Client: The target is the Nif3-like dinuclear metal center hexameric protein from Desulfovibrio.

Target sequence: DGPVSWLARELHLDNLAVLEPTGPGTGDLPHGFGQAGDLAEPVDLQQLAGMLAAHIDLSTATVSGPCPESIRRVAYCTGSGSSLLEEARAAGADIFITGDVKYHTALDTQLCLFDVGHHSLEEEMMRRAAIHLQHACPMLEVVFVPSASPFQPVHPRVL

Starting minibinder: MIIVKRLDENRSIIIIKRPGGQELILVPLSSSVYIDAERNPKTDTATIRVYDENGNLKFEMTI

Modelled complex:
């Protein structure tokens, strides 16, 4: 499975597609960057955000572009995936989840962009990979060294 | 990035560093386990392979 397939499992996504294939995979999907898939039932943005918040820190997340009231097909890419915006749109996504969305990308987008930051999805992917590897290989000690997002929101003391 | 550090005569620690700063450190608990890790620069991934003492592949994962 690819780097973000953990999210497809957690969201119970169906009808999976890879946004930018890079080669043959070991299963039904090729290897590649980004994925898209269908939720079992449509949700609104707050529901989707709640589902993501169970796994990643959304404290600095933002949404830009036209966000539909009903979200069924979700696309996502770890890191700075804005270059896959057209692929996400072509895959029929209602929303694209990625990181490092730049101002002019956000301004011009015809697809709802959910910027969860560069760190969030990749950190969770790596944490899960470590757990999986440790369970599969008890003859190893597997140590995950987490990182921290370099971004910190500023919360002025104002009332 | 993949870093190999010698643990003793027969074992090496493998460290896989992601661009985001995460590290995965693999420590064989005995000399009967062999670990290989290979970077694929086209996909910016690393494939981990774990072998037994007879050279049989027991586990493979790409991250």
């Amino acid at each position: 499975d690819g780097p973000v397939s953990w999210l497809a499992r957690e969201l119970h996504l169906d009808n999976l597609a890879v946004l930018e294939p890079t080669g043959p995979g070991t299963g039904d999907l090729p290897h590649g960057f980004g994925q898209a898939g269908d939720l079992a039932e449509p949700v609104d943005l707050q529901q989707l955000a709640g589902m993501l918040a169970a796994h990643i820190d959304l404290s600095t997340a933002t949404v830009s572009g036209p966000c539909p009231e009903s979200i069924r097909r979700v696309a996502y890419c770890t890191g700075s995936g804005s270059s896959l915006l057209e692929e996400a749109r072509a895959a029929g996504a209602d929303i694209f989840i990625t990181g490092d969305v730049k101002y002019h990308t956000a301004l011009d987008t015809q697809l709802c962009l959910f910027d969860v930051g560069h760190h969030s999805l990749e950190e969770e992917m790596m944490r899960r990979a470590a757990i999986h590897l440790q369970h599969a290989c008890p003859m190893l000690e597997v140590v995950f060294v987490p990182s921290a997002s370099p971004f910190q929101p500023v919360h002025p003391r104002v009332l | 990035m993949i870093i190999v550090k010698r643990l003793d005569e027969n074992r090496s620690i493998i460290i896989i560093k992601r661009p985001g700063g995460q590290e995965l450190i693999l420590v064989p608990l005995s000399s009967s386990v062999y670990i290989d890790a290979e970077r694929n620069p086209k996909t910016d991934t690393a494939t981990i392979r774990v072998y037994d003492e007879n050279g049989n592949l027991k586990f493979e994962m790409t991250i």

Consultant: All structures and binding effects here are computed predictions, not experimental findings.

Client: What comes of changing the binder's glutamine 22 to valine, isoleucine 25 to leucine, leucine 26 to valine and leucine 29 to tyrosine?

Consultant: Predicted binding is greatly reduced, so the starting design remains the baseline, the design each variant builds on. No reliable binding arrangement emerges. Valine cannot reproduce Gln22's hydrogen bonds to target Glu123 and Ser147, which may contribute.

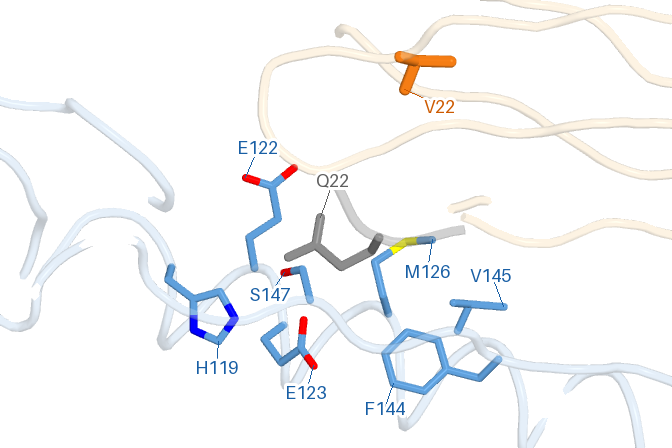
Glutamine 22 (gray) to valine (orange), overlaid on the earlier pose, near target Glu123 and Ser147 (blue). These views use one predicted model apiece and draw its polar contacts as dashes; the description keeps to bonds found in a majority of the models.

Client: And glutamine 22 to lysine, glutamate 23 to methionine, leucine 24 to methionine and methionine 61 to tyrosine?

Consultant: Predicted binding is essentially unchanged, and the baseline stays. The binder's strand slips by one residue: Lys22 and Met24 take over the backbone hydrogen bonds to target Val145 and Val143. That preserved pairing may explain the tolerance.

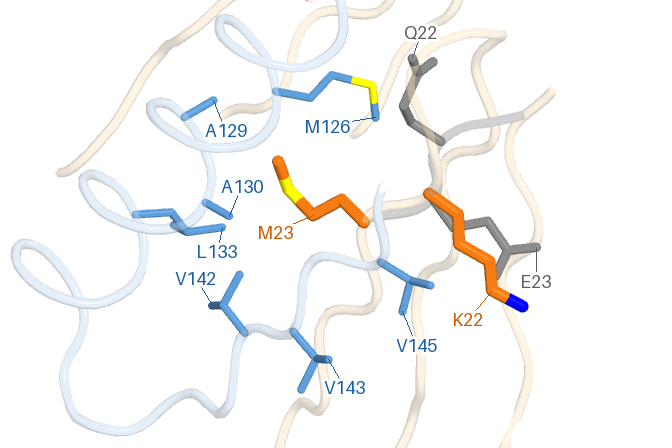
Glutamine 22 to lysine and glutamate 23 to methionine, near target Val142 and Val145.

Client: What about arginine 18 to lysine, glycine 20 to serine, leucine 26 to isoleucine and lysine 42 to arginine?

Consultant: The modelled interface improves, making this the baseline. Binder Ser20 adds hydrogen bonds to target His118 and Glu122, and Arg42 gains a salt bridge to target Glu20. Binder Lys18 keeps the bridge to target Glu122, while Ile26 trades target Val142 for Leu140. The added polar contacts plausibly help, though no replacement is isolated.

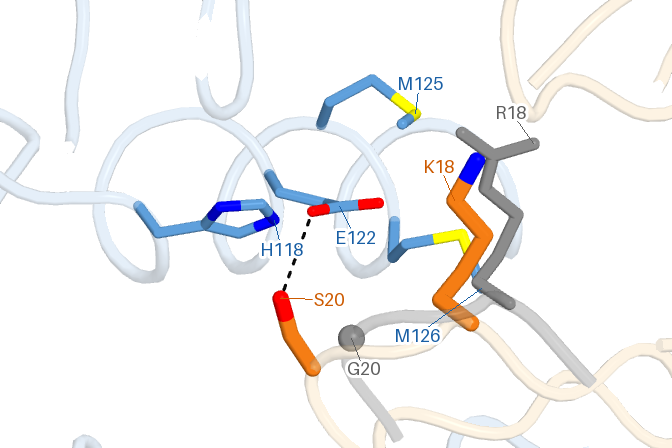
Arginine 18 to lysine and glycine 20 to serine, near target His118 and Glu122.

Client: Glutamate 23 to arginine, isoleucine 26 to asparagine, leucine 29 to phenylalanine and phenylalanine 59 to isoleucine?

Consultant: The calculation strongly disfavors them and cannot place the binder confidently. Binder Ile26 and Phe59 both cover target Leu133 in the baseline; a polar amide and a smaller side chain probably shield it poorly.

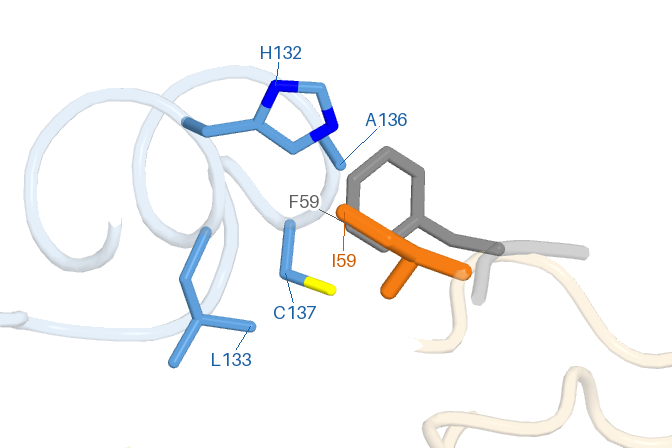
Phenylalanine 59 to isoleucine, near target Leu133 and Cys137.

Client: How about lysine 18 to tyrosine, leucine 29 to asparagine, serine 30 to isoleucine and isoleucine 63 to glycine?

Consultant: This is predicted to be very damaging. With no dependable structure, I can only suspect the loss of the salt bridge to target Glu122 and of nonpolar cover for target Met125, Met126 and Leu140.

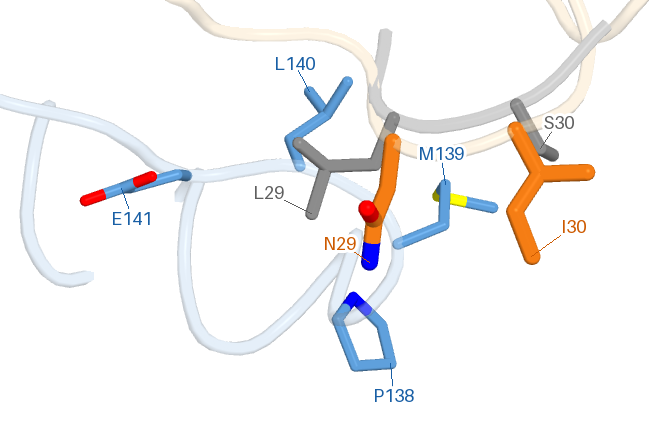
Leucine 29 to asparagine and serine 30 to isoleucine, near target Met139 and Leu140.

Client: Glutamate 23 to alanine, leucine 24 to phenylalanine, isoleucine 25 to phenylalanine and isoleucine 35 to threonine?

Consultant: The modelled interface deteriorates sharply. Phe24 touches more target residues than leucine, but Thr35 loses target Leu140, and binder Ser20 loses its bonds to target His118 and Ser147. Extra bulk may disturb the fit elsewhere.

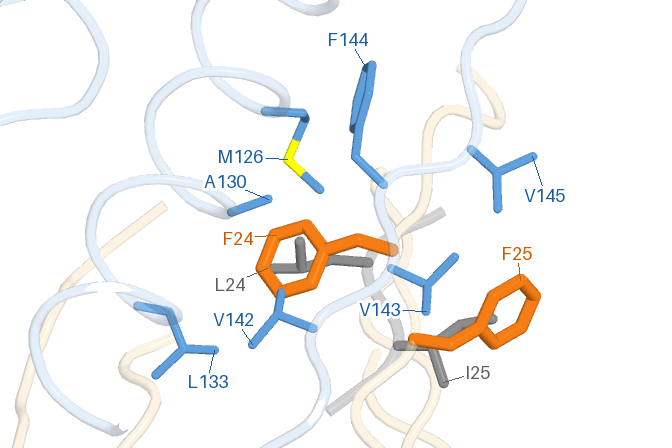
Leucine 24 and isoleucine 25 to phenylalanine, near target Ala130 and Val145.

Client: What follows from isoleucine 25 to tryptophan, proline 28 to arginine, leucine 29 to phenylalanine and arginine 42 to phenylalanine?

Consultant: Predicted binding is reduced. Trp25 preserves isoleucine's contacts, so the likelier causes are Phe29 losing the backbone bond and packing around target Met139, and Phe42 giving up the bridge to target Glu20.

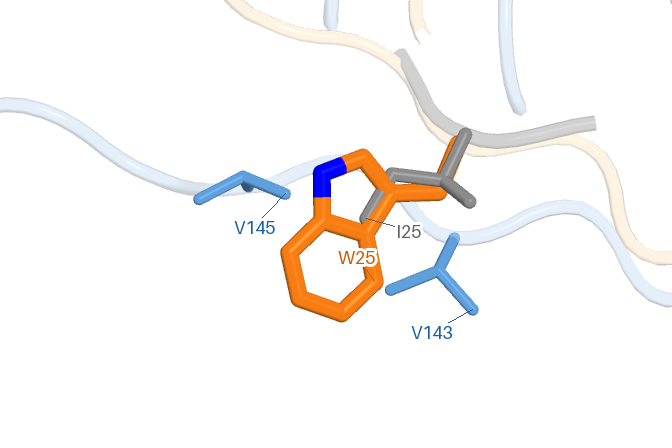
Isoleucine 25 to tryptophan, near target Val143 and Val145.

Client: Glutamine 22 to asparagine, leucine 24 to isoleucine, valine 27 to threonine and isoleucine 63 to valine?

Consultant: Predicted binding is improved, and this variant becomes the baseline. The shorter Asn22 hydrogen-bonds to target Glu122 as well as Glu123 and Ser147. Ile24 leaves target Val142 and gains Met126 and Ala129 on the helix. Thr27 and Val63 keep their predecessors' contacts. A closer helix fit may outweigh losing binder Lys18's salt bridge and Ser20's bond to target His118.

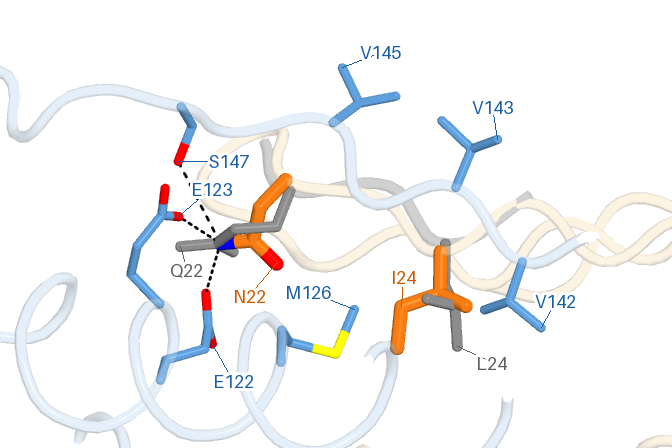
Glutamine 22 to asparagine and leucine 24 to isoleucine, near target Glu122 and Met126.

Client: And proline 19 to threonine, glutamate 23 to arginine, threonine 27 to serine and glutamate 60 to arginine?

Consultant: They are heavily disfavored by the calculation. Arg60 gains a hydrogen bond to target His31, but binder Asn22 loses its bonds to target Glu122 and Ser147. Those losses may not explain so large a drop.

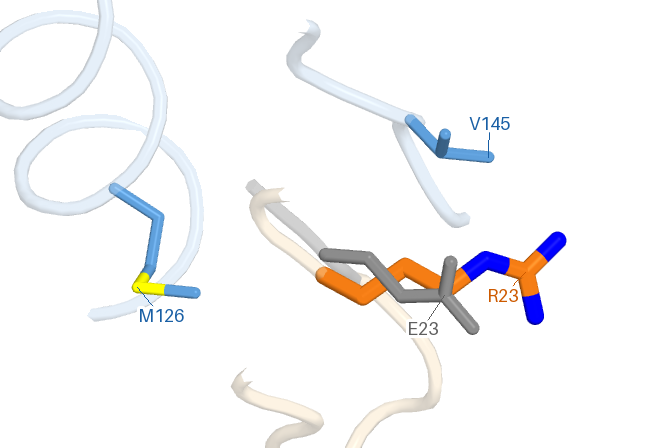
Glutamate 23 to arginine, near target Met126 and Val145.

Client: Isoleucine 16 to methionine, isoleucine 26 to valine, threonine 27 to isoleucine and phenylalanine 59 to tyrosine?

Consultant: These are predicted to be tolerated, without displacing the baseline. Val26 and Tyr59 still cover target Leu133. Binder Asn22 again loses two hydrogen bonds, perhaps offset by new contacts, including Ile27 against target Glu141.

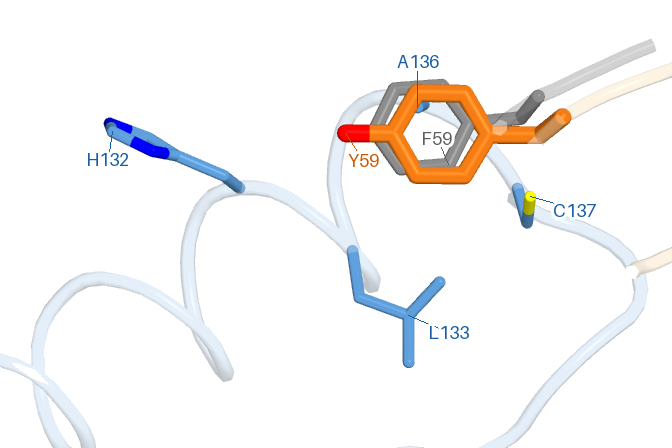
Phenylalanine 59 to tyrosine, near target Leu133 and Ala136.

Client: What about isoleucine 16 to valine, glutamate 23 to arginine, arginine 42 to methionine and methionine 61 to phenylalanine?

Consultant: The modelled interface deteriorates. Uncharged Met42 cannot form the salt bridge to target Glu20, and Phe61 keeps target Leu133 but loses Ala129 and His132. Flexible methionine may follow that helix better.

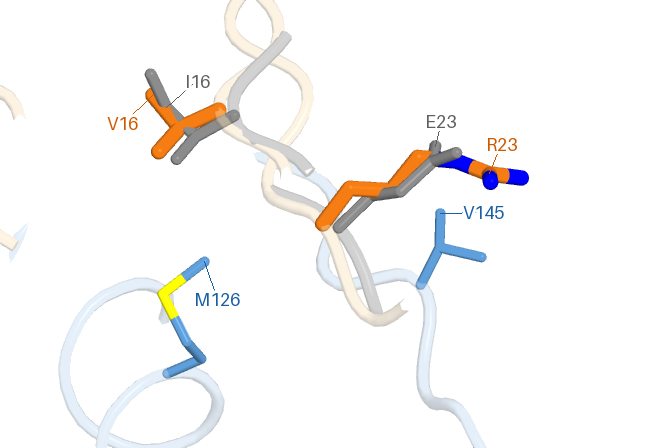
Glutamate 23 to arginine and isoleucine 16 to valine, near target Met126 and Val145.

Client: Glutamate 23 to phenylalanine, isoleucine 25 to tyrosine, asparagine 40 to aspartate and glutamate 60 to arginine?

Consultant: The calculation disfavors this variant. Backbone pairing survives, but Tyr25 no longer rests against target Val145, and binder Asn22 loses hydrogen bonds. Pairing alone is apparently not enough.

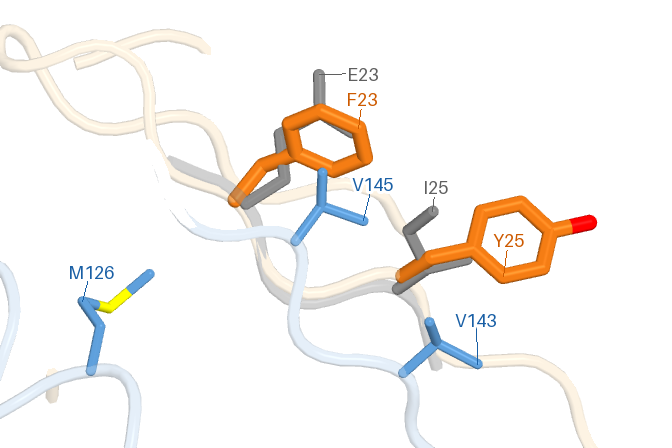
Glutamate 23 to phenylalanine and isoleucine 25 to tyrosine, near target Val143 and Val145.

Client: How about lysine 18 to arginine, serine 20 to glycine, asparagine 22 to glutamine and arginine 39 to glutamate?

Consultant: Predicted binding is reduced. Arg18 restores the salt bridge to target Glu122, but Gly20 and Gln22 give up their hydrogen bonds to it; Glu39 makes no lasting contact. This suggests the short polar side chains matter more than the bridge.

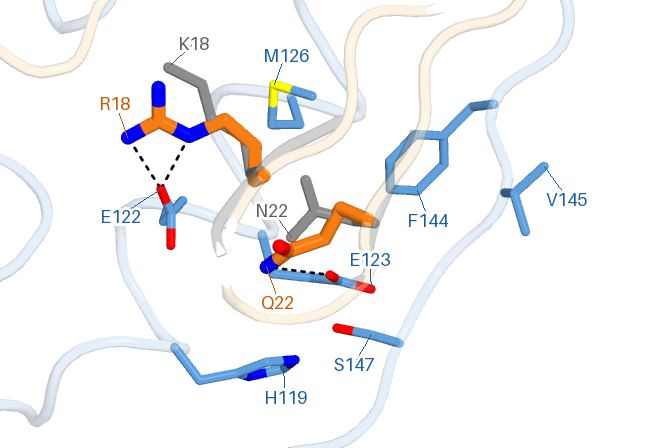
Asparagine 22 to glutamine and lysine 18 to arginine, near target Glu122 and Glu123.

Client: Lysine 18 to asparagine, threonine 27 to methionine, valine 50 to tryptophan and valine 63 to tryptophan?

Consultant: Together they are predicted to be severely damaging. Trp50 trades target Leu140 for Met139, and Trp63 leaves target Met125 and Met126 for Ala129. Binder Ser20 and Asn22 also lose hydrogen bonds. The rings may be too large for these sites.

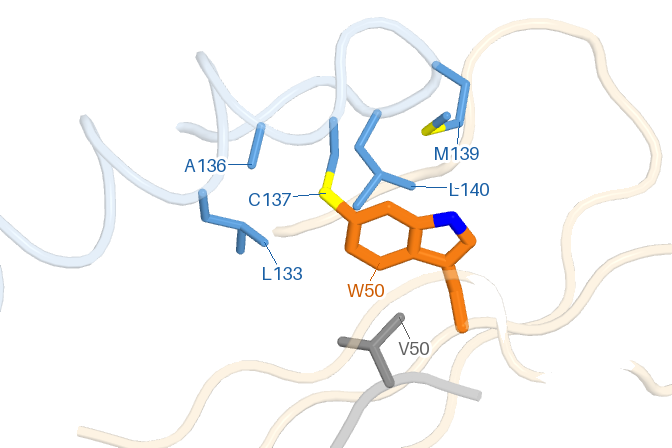
Valine 50 to tryptophan, near target Cys137, Met139 and Leu140.

Client: And lysine 18 to arginine, serine 20 to glycine, proline 28 to asparagine and leucine 29 to valine?

Consultant: Here the modelled interface deteriorates. Gly20 lacks serine's bonds to target Glu122 and Ser147, while the shorter Val29 loses target Leu140. Either loss could contribute.

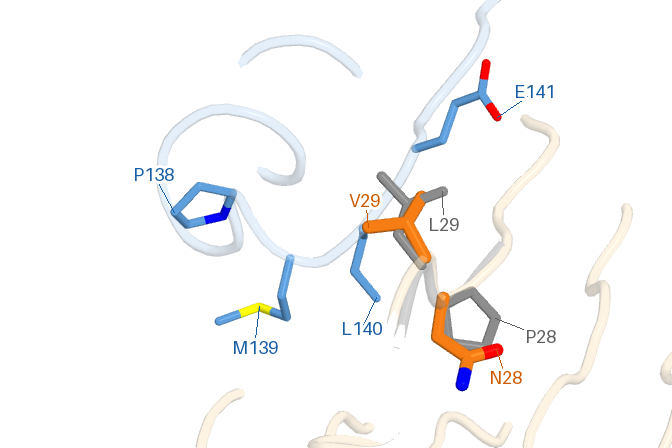
Leucine 29 to valine and proline 28 to asparagine, near target Met139 and Leu140.

Client: Isoleucine 25 to glycine, isoleucine 26 to tyrosine, valine 50 to tryptophan and threonine 62 to valine?

Consultant: Predicted binding is sharply reduced, and the binder's placement is uncertain. Glycine may loosen the pairing strand, and two large rings may crowd target Leu140, which binder Ile26 and Val50 contact in the baseline.

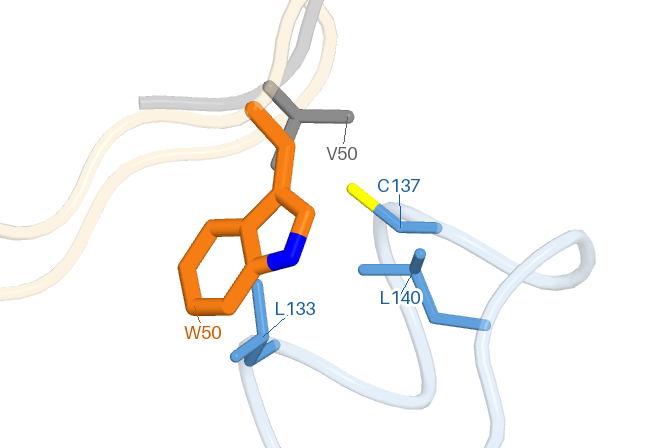
Valine 50 to tryptophan, overlaid on the earlier pose, near target Cys137 and Leu140.

Client: What about asparagine 22 to phenylalanine, leucine 29 to valine, arginine 42 to phenylalanine and threonine 45 to tyrosine?

Consultant: That variant is strongly disfavored by the calculation. Phe22 packs broadly and Tyr45 gains target Pro3, Phe33 and Thr78, but binder Asn22's hydrogen bonds and Arg42's salt bridge disappear. Added packing seems a poor substitute beside the target's glutamates.

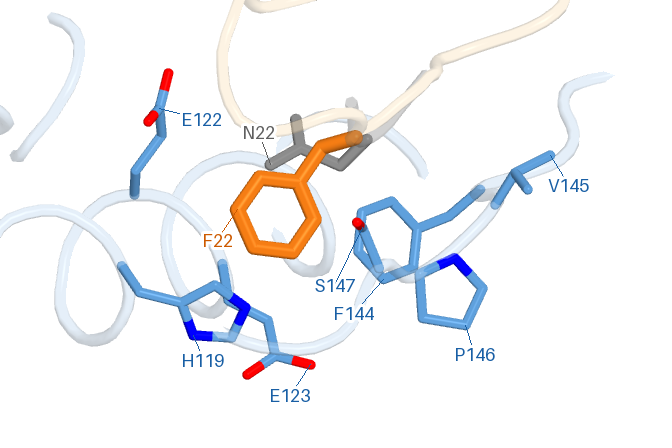
Asparagine 22 to phenylalanine, near target Glu122, Glu123 and Phe144.

Client: Serine 20 to histidine, glutamate 23 to tryptophan, leucine 29 to arginine and methionine 61 to tryptophan?

Consultant: Predicted binding is greatly reduced. There is no trustworthy structure to interpret, but Arg29 would bring charge where leucine meets target Met139 and Leu140, and His20 may not fit serine's place beside target Glu122.

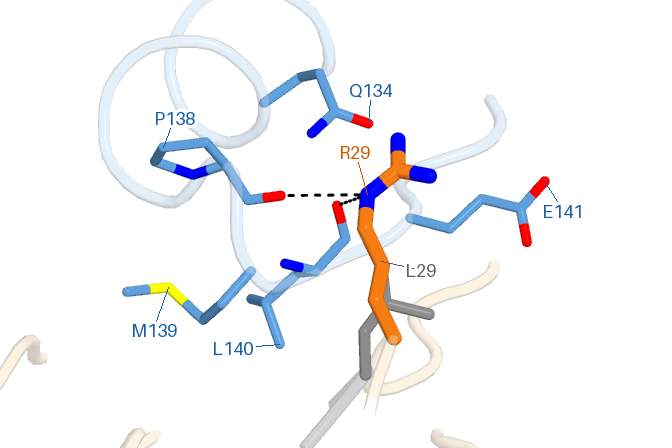
Leucine 29 to arginine, near target Met139 and Leu140.

Client: Which design comes out best?

Consultant: The baseline carrying Lys18, Ser20, Asn22, Ile24, Ile26, Thr27, Arg42 and Val63. Its predicted binding is greatly improved over the start, and its interface is confidently modelled.

Final sequence: MIIVKRLDENRSIIIIKKPSGNEIIITPLSSSVYIDAERNPRTDTATIRVYDENGNLKFEMTV

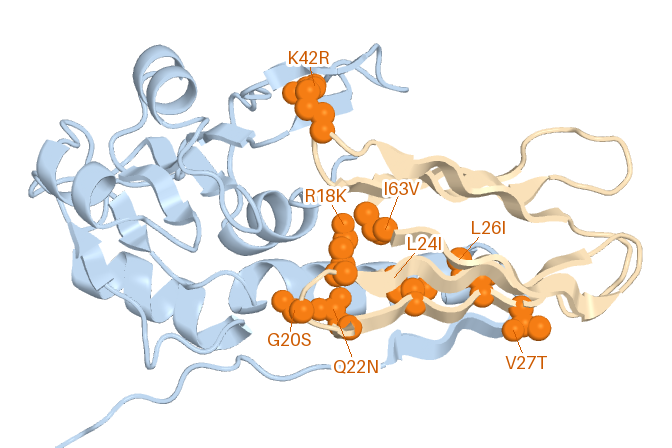
The final complex, with the target pale blue, the binder pale orange and side chains differing from the start as orange spheres.

Client: So what does this target want from a binder?

Consultant: The predictions favor a binder that extends the target's sheet, with binder positions 23, 25, 27 and 29 bonding through the backbone to target Val145, Val143, Glu141 and Met139.

Alongside, they favor moderately sized hydrophobic side chains: binder Ile24, Met61 and Val63 against the target helix, and Ile26, Leu29, Ile35 and Val50 around target Leu140, plus an aromatic ring at binder position 59. The acidic patches appear to suit polar partners: short binder Ser20 and Asn22 near target Glu122 and Glu123, and binder Arg42 opposite target Glu20.

They argue against bulky rings at binder positions 22, 24, 50 and 63, a polar residue at 26, and giving up Ile25, Leu29 or Arg42. Because the replacements come in groups, each of these preferences remains an inference.